Interviewer: What surface of the target does the binder cover?

Designer: The target is an archaeal PIN domain-containing protein. The binder, a nanobody, covers a helical face and the adjoining loops, where hydrophobic side chains lie among charged and polar ones. All structures and binding effects here are computed, not measured.

Interviewer: The target sequence is: MKYFFDTYALFEIIGRNKNYEKFSNEEIATSTLNLGELYYGLLKNHGKKIAIHWFNKFKNSTIPINENTIRRGMDFKFENRQKKFSFVDCVGYAAARNHSLMFLTGDNEFGGIPGVEFVK

The starting nanobody is: EVQLVESGGGLVQPGGSLRLSCAASGRISNVELLGWYRQAPGKGRELVAGIPVSSGDTGYADSVKGRFTISRDNAKNTLYLQMNSLRPEDTAVYYCAFELGNPGGRRARIRDYWGQGTLVTVSS

A model of the two together, with the target as the first chain:
Amino acid sequence: MKYFFDTYALFEIIGRNKNYEKFSNEEIATSTLNLGELYYGLLKNHGKKIAIHWFNKFKNSTIPINENTIRRGMDFKFENRQKKFSFVDCVGYAAARNHSLMFLTGDNEFGGIPGVEFVK
Amino acid sequence: EVQLVESGGGLVQPGGSLRLSCAASGRISNVELLGWYRQAPGKGRELVAGIPVSSGDTGYADSVKGRFTISRDNAKNTLYLQMNSLRPEDTAVYYCAFELGNPGGRRARIRDYWGQGTLVTVSS
Repeated sequence: MKYFFDTYALFEIIGRNKNYEKFSNEEIATSTLNLGELYYGLLKNHGKKIAIHWFNKFKNSTIPINENTIRRGMDFKFENRQKKFSFVDCVGYAAARNHSLMFLTGDNEFGGIPGVEFVK
Repeated sequence: EVQLVESGGGLVQPGGSLRLSCAASGRISNVELLGWYRQAPGKGRELVAGIPVSSGDTGYADSVKGRFTISRDNAKNTLYLQMNSLRPEDTAVYYCAFELGNPGGRRARIRDYWGQGTLVTVSS
């Protein structure tokens, strides 16, 4: 298990973006907050049946978010407040760092941030 | 070992119809989603339609809802996509994919069988 998939990465791997083929057959880690964003996006774009399928696919792939994760994420968000990082991105980044995972994202704003794997 | 082979693509006028087929060459255990994807030139792939095996119900991308119908024939081990009221924006290579379930109790992996694709061109 090498990568924490942010919401962007989850959409790209299930949509089979060619740049994400190298992550096929890799164990996927993410957070419950990221799954919430995925589910909502799939509800809008593909309907409830598809959204439920992918939610159930990943429900056992979450790593824990605790008080430390939240504080570390919000410290990171504050340190980078000039960037447009969302709450979920920052908590996910902290979760990845706490578990020694690379934070996999397609958001250019993460360029140069330690522990990030940028794939768009 | 197991192969998915798409067929039924071709050139069609706007407003026309095509039926895509995806035949599996052998038995595939533990399939959880049967899906059609497409990739337009210069674009990323997108899910067009899917059948979660547990429910048998169908889901569609908003852009094709009401125009496309996904179906399966279990006896023939074949997945279909009926495409009606075709538009130039539907021009793409269409792929079928059979997504496999997670190993029991483990974190998710994306594992699937994937077809080679069939080209659909919608043009005057």

Numbering runs sequentially along each chain. Each variant carries one binder mutation and is compared with the template, the best design so far. What about threonine in place of Arg106, in CDR3?

Designer: Arg106 only grazes the target's Asn60. The mutation is predicted to be tolerated, and the template stays. Threonine makes no stable contact, but there is probably little to lose.

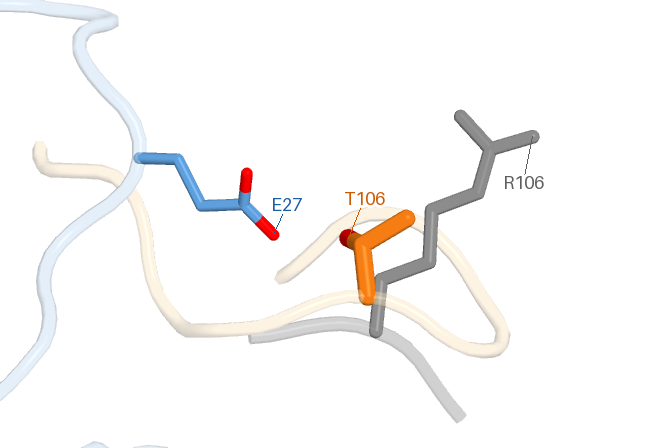
Threonine in place of Arg106 near Glu27, with the old side chain gray, the new one orange and target residues blue. The close-ups each come from a single predicted structure, whose polar contacts are dashed; the discussion ignores those that don't recur across predictions.

Interviewer: And glutamine in place of Gly101, also in CDR3?

Designer: Gly101 brushes the target's Lys57. Predicted affinity is about level, so glycine stays. Glutamine also just brushes Lys57, while the binder's Glu32 gains a salt bridge to that lysine, with no evident net benefit.

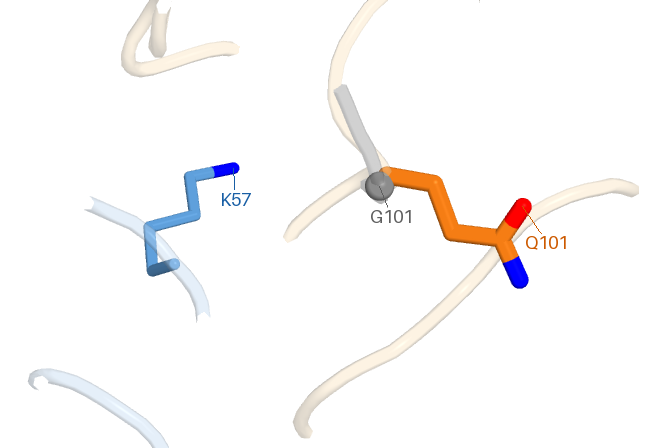
Glutamine in place of Gly101, with target Lys57.

Interviewer: What does tyrosine in place of Glu99 do?

Designer: This CDR3 glutamate hydrogen-bonds to the target's His53, lies against Trp54 and forms a salt bridge with Lys57. Predicted affinity rises, and the variant becomes the template. Tyrosine keeps the Trp54 contact and hydrogen-bonds to the backbone of the target's Ile14, while the binder's Glu32 takes over the salt bridge. An aromatic ring probably suits this hydrophobic spot better than a carboxylate.

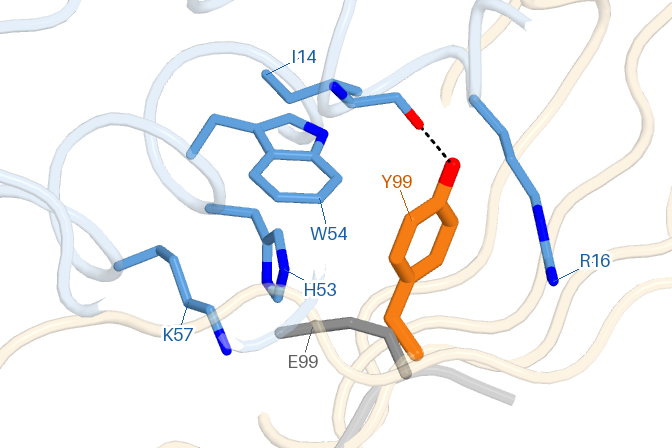
Tyrosine in place of Glu99, with target Ile14, His53, Trp54 and Lys57.

Interviewer: How about threonine in place of Ile110, further along CDR3?

Designer: Ile110 nestles against the target's Ile13, Ile28, Trp54 and Phe58, and its backbone pairs with that of Asn25. The variant is far less likely to bind, by the model, and is dropped. No reliable pose emerges. Threonine is smaller and polar, presumably a poor filling for a hydrophobic pocket.

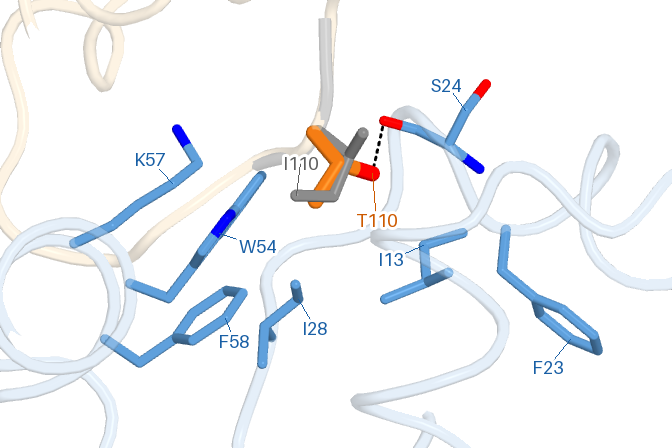
Threonine in place of Ile110, with target Ile13, Ile28, Trp54 and Phe58.

Interviewer: And aspartate in place of Gly101?

Designer: The glycine still only skims the target's Lys57. Aspartate is disfavored by the calculation, so glycine remains. It forms no lasting contact despite the nearby positive charge, and the binder's Asn102 stops resting against Lys57. Since glutamine is tolerated, the charge rather than the bulk may unsettle the loop.

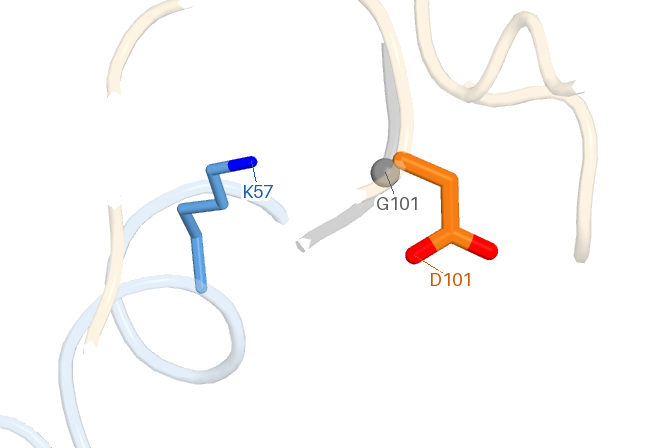
Aspartate in place of Gly101, with target Lys57.

Interviewer: What happens with leucine in place of Ile110?

Designer: Isoleucine occupies the target's pocket of Ile13, Ile28, Trp54 and Phe58. Predicted affinity falls sharply, and the template is unchanged. Leucine reaches Ile13 and Trp54 but loses the others, along with the backbone bond to Asn25. It is similarly hydrophobic but branches farther from the backbone, so shape seems to matter.

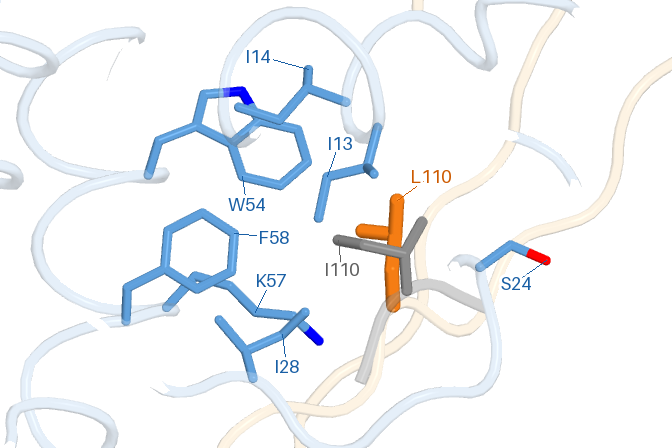
Leucine in place of Ile110, with target Ile13, Ile28, Trp54 and Phe58.

Interviewer: And proline in place of Ile110?

Designer: Besides filling the pocket, isoleucine bonds backbone to backbone with the target's Asn25. Proline is predicted to be severely damaging and is discarded. The model cannot place this binder with confidence. Proline lacks an amide hydrogen and restricts the backbone, which could spoil both pairing and fit.

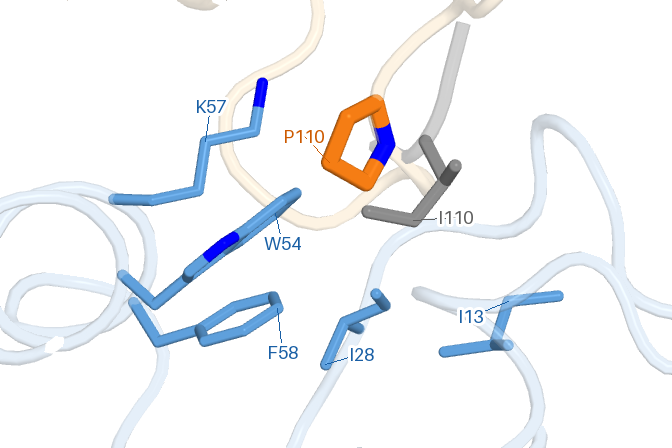
Proline in place of Ile110, overlaid on the earlier pose, with target Ile13, Ile28, Trp54 and Phe58.

Interviewer: What about arginine in place of Tyr99?

Designer: Tyrosine contacts the target's Trp54 and the Ile14 backbone. The variant underperforms in silico, so tyrosine stays. Arginine keeps both interactions, but elsewhere the binder's Ile110 loses the target's Trp54, and its Trp114 loses Gly15. A neutral, rigid ring may support the surrounding packing better than either charged residue.

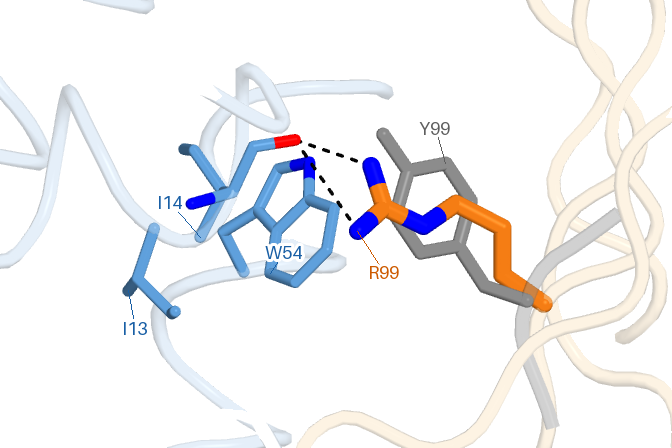
Arginine in place of Tyr99, with target Ile13, Ile14 and Trp54.

Interviewer: And asparagine in place of Gly105, in CDR3?

Designer: Gly105 has only a glancing contact with the target's Asn60. The calculation is essentially indifferent, and the template stands. Asparagine finds no regular partner, suggesting a peripheral position.

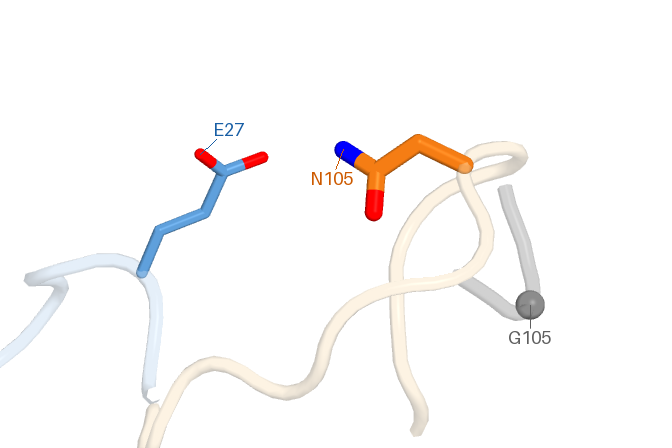
Asparagine in place of Gly105, with the old binder overlaid on the new pose and target Glu27.

Interviewer: How does serine in place of Arg109 fare?

Designer: This CDR3 arginine lies along the target's Asn25 and Glu27, hydrogen-bonding to the Asn25 backbone, while its own backbone bonds to Lys57. Predicted affinity falls, so arginine is retained. Serine still touches Asn25 and keeps the Lys57 bond, but loses Glu27 and the Asn25 hydrogen bond. This acidic loop probably prefers a long, positive side chain.

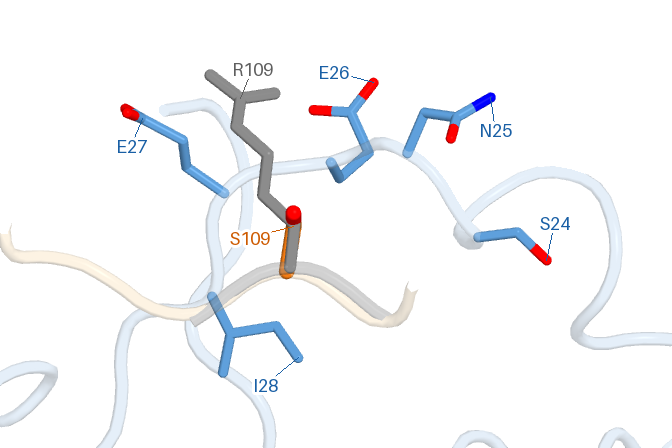
Serine in place of Arg109, with target Asn25, Glu26 and Glu27.

Interviewer: In CDR1, what about isoleucine in place of Leu33?

Designer: Leu33 rests on the target's His53 and Trp54. The variant is strongly disfavored by the calculation and set aside. Isoleucine touches the same residues, so the contacts do not explain the drop.

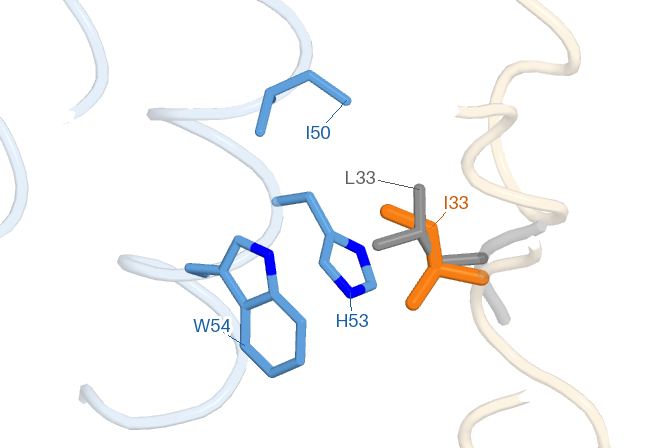
Isoleucine in place of Leu33, with target Ile50, His53 and Trp54.

Interviewer: And phenylalanine in place of Arg107, in CDR3?

Designer: In this template, Arg107 leans on the target's Glu27. The variant outperforms in silico and becomes the template. Phenylalanine covers Met1 and Ser61 as well as Glu27, and the binder's Arg106 now hydrogen-bonds to the backbone of the target's Asn60 and Thr62. The flat ring may seat this stretch of loop more firmly.

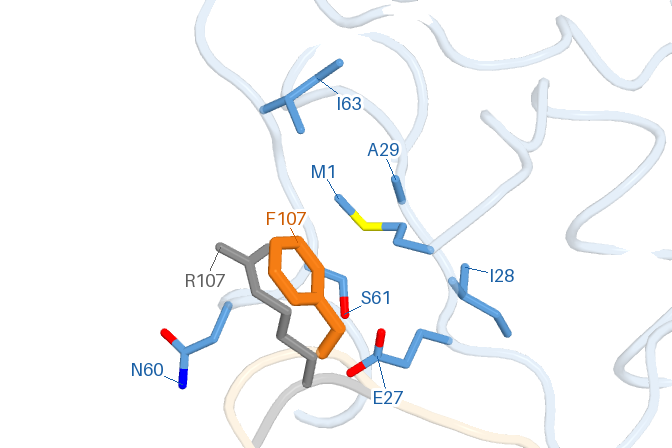
Phenylalanine in place of Arg107, with target Met1, Glu27 and Ser61.

Interviewer: What does glycine in place of Asn102 do?

Designer: This CDR3 asparagine hydrogen-bonds to the target's Lys57. Predicted affinity hardly moves, and asparagine stays. Glycine scarcely reaches Lys57 and the binder's Glu32 loses its salt bridge, but its Phe107 and Ile110 pick up the target's Ile63 and Ile14, respectively. Gains and losses may cancel.

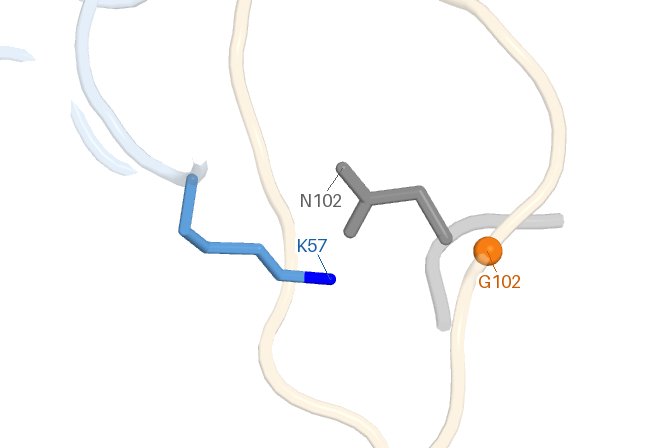
Glycine in place of Asn102, with target Lys57.

Interviewer: And tyrosine in place of Arg106?

Designer: Arg106 now sits against the target's Asn60 and bonds to the backbone there and at Thr62. The variant is less likely to bind, by the model, and is not kept. Tyrosine merely grazes Asn60. Threonine's earlier tolerance suggests that arginine matters only once it has those bonds to lose.

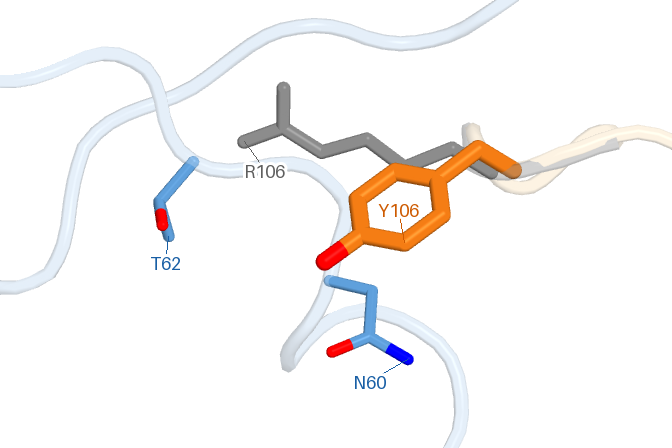
Tyrosine in place of Arg106, with target Asn60 and Thr62.

Interviewer: What about phenylalanine in place of Leu33?

Designer: Leucine contacts the target's His53 and Trp54. The mutation is predicted to be advantageous and joins the template. Phenylalanine keeps both and adds Ile50, although the binder's Ile110 slips off the target's Ile28 and Trp54. A broad ring plausibly covers this helical patch better than either leucine or isoleucine.

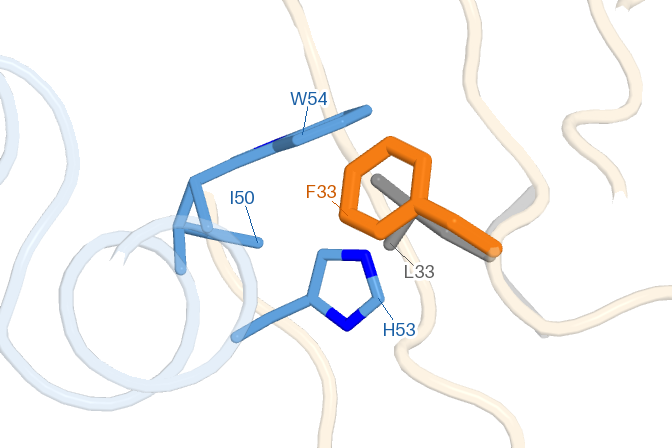
Phenylalanine in place of Leu33, with target Ile50, His53 and Trp54.

Interviewer: And glutamate in place of Arg109?

Designer: Arginine here forms a salt bridge with the target's Glu27, alongside its bonds to Asn25 and Lys57. Predicted affinity falls steeply, so arginine stays. There is no trustworthy pose. Repulsion from the target's Glu26 and Glu27 would explain why glutamate costs more than neutral serine.

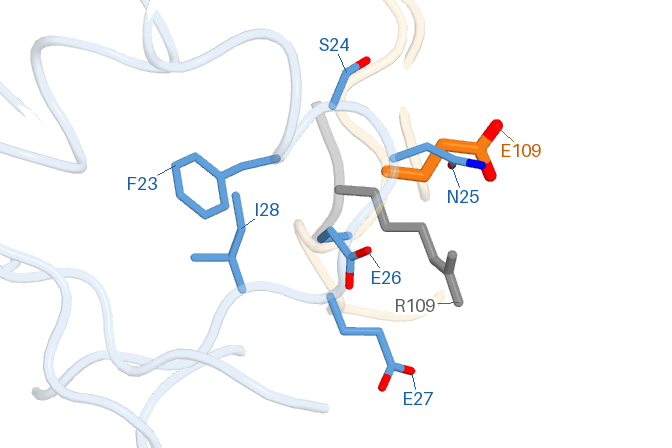
Glutamate in place of Arg109, overlaid on the earlier pose, with target Asn25, Glu26 and Glu27.

Interviewer: How does leucine in place of Ile110 fare in this template?

Designer: Isoleucine now touches the target's Ile13 and Phe58, and its backbone bonds to Ser24 and Asn25. Leucine underperforms in silico, less severely than before, and is not adopted. It keeps Ile13, Phe58 and Asn25 and adds Trp54, but loses the Ser24 bond. Its different branching may again compromise the fit.

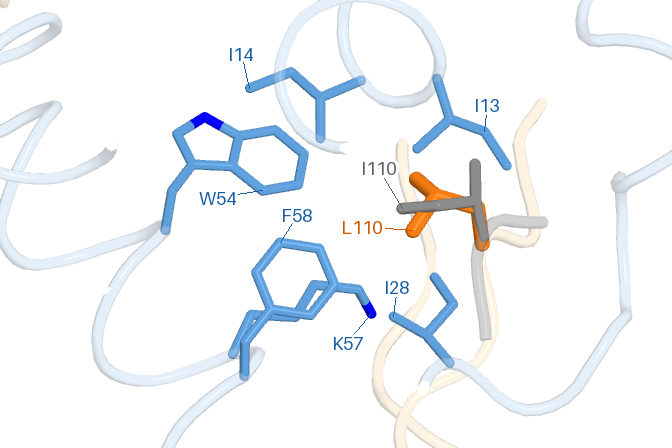
Leucine in place of Ile110, with target Ile13, Trp54 and Phe58.

Interviewer: Which design is best overall?

Designer: The one carrying Phe33, Tyr99 and Phe107. It far outperforms the start in silico, with a confidently modelled interface.

Its sequence is: EVQLVESGGGLVQPGGSLRLSCAASGRISNVEFLGWYRQAPGKGRELVAGIPVSSGDTGYADSVKGRFTISRDNAKNTLYLQMNSLRPEDTAVYYCAFYLGNPGGRFARIRDYWGQGTLVTVSS

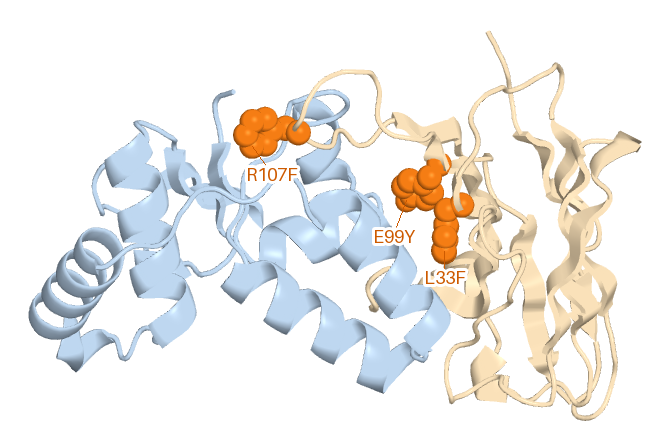
The final complex, with the target pale blue, the binder pale orange and side chains that differ from the start as orange spheres.

Interviewer: What does this target want from a binder?

Designer: The predictions favor aromatic rings at three binder positions: Phe33 over the target's Ile50, His53 and Trp54, Tyr99 beside Ile14 and Trp54, and Phe107 against Met1, Glu27 and Ser61. They favor isoleucine at binder position 110, beside the target's Ile13 and Phe58, with backbone pairing to Asn25. Arginine is preferred at 109, facing the target's Glu27, and at 106 once it reaches the backbone of Asn60 and Thr62.

Binder positions 102 and 105 appear more forgiving. The calculations argue against charge at 99, aspartate at 101, isoleucine at 33, a short or acidic side chain at 109, and every replacement tried at 110, even leucine.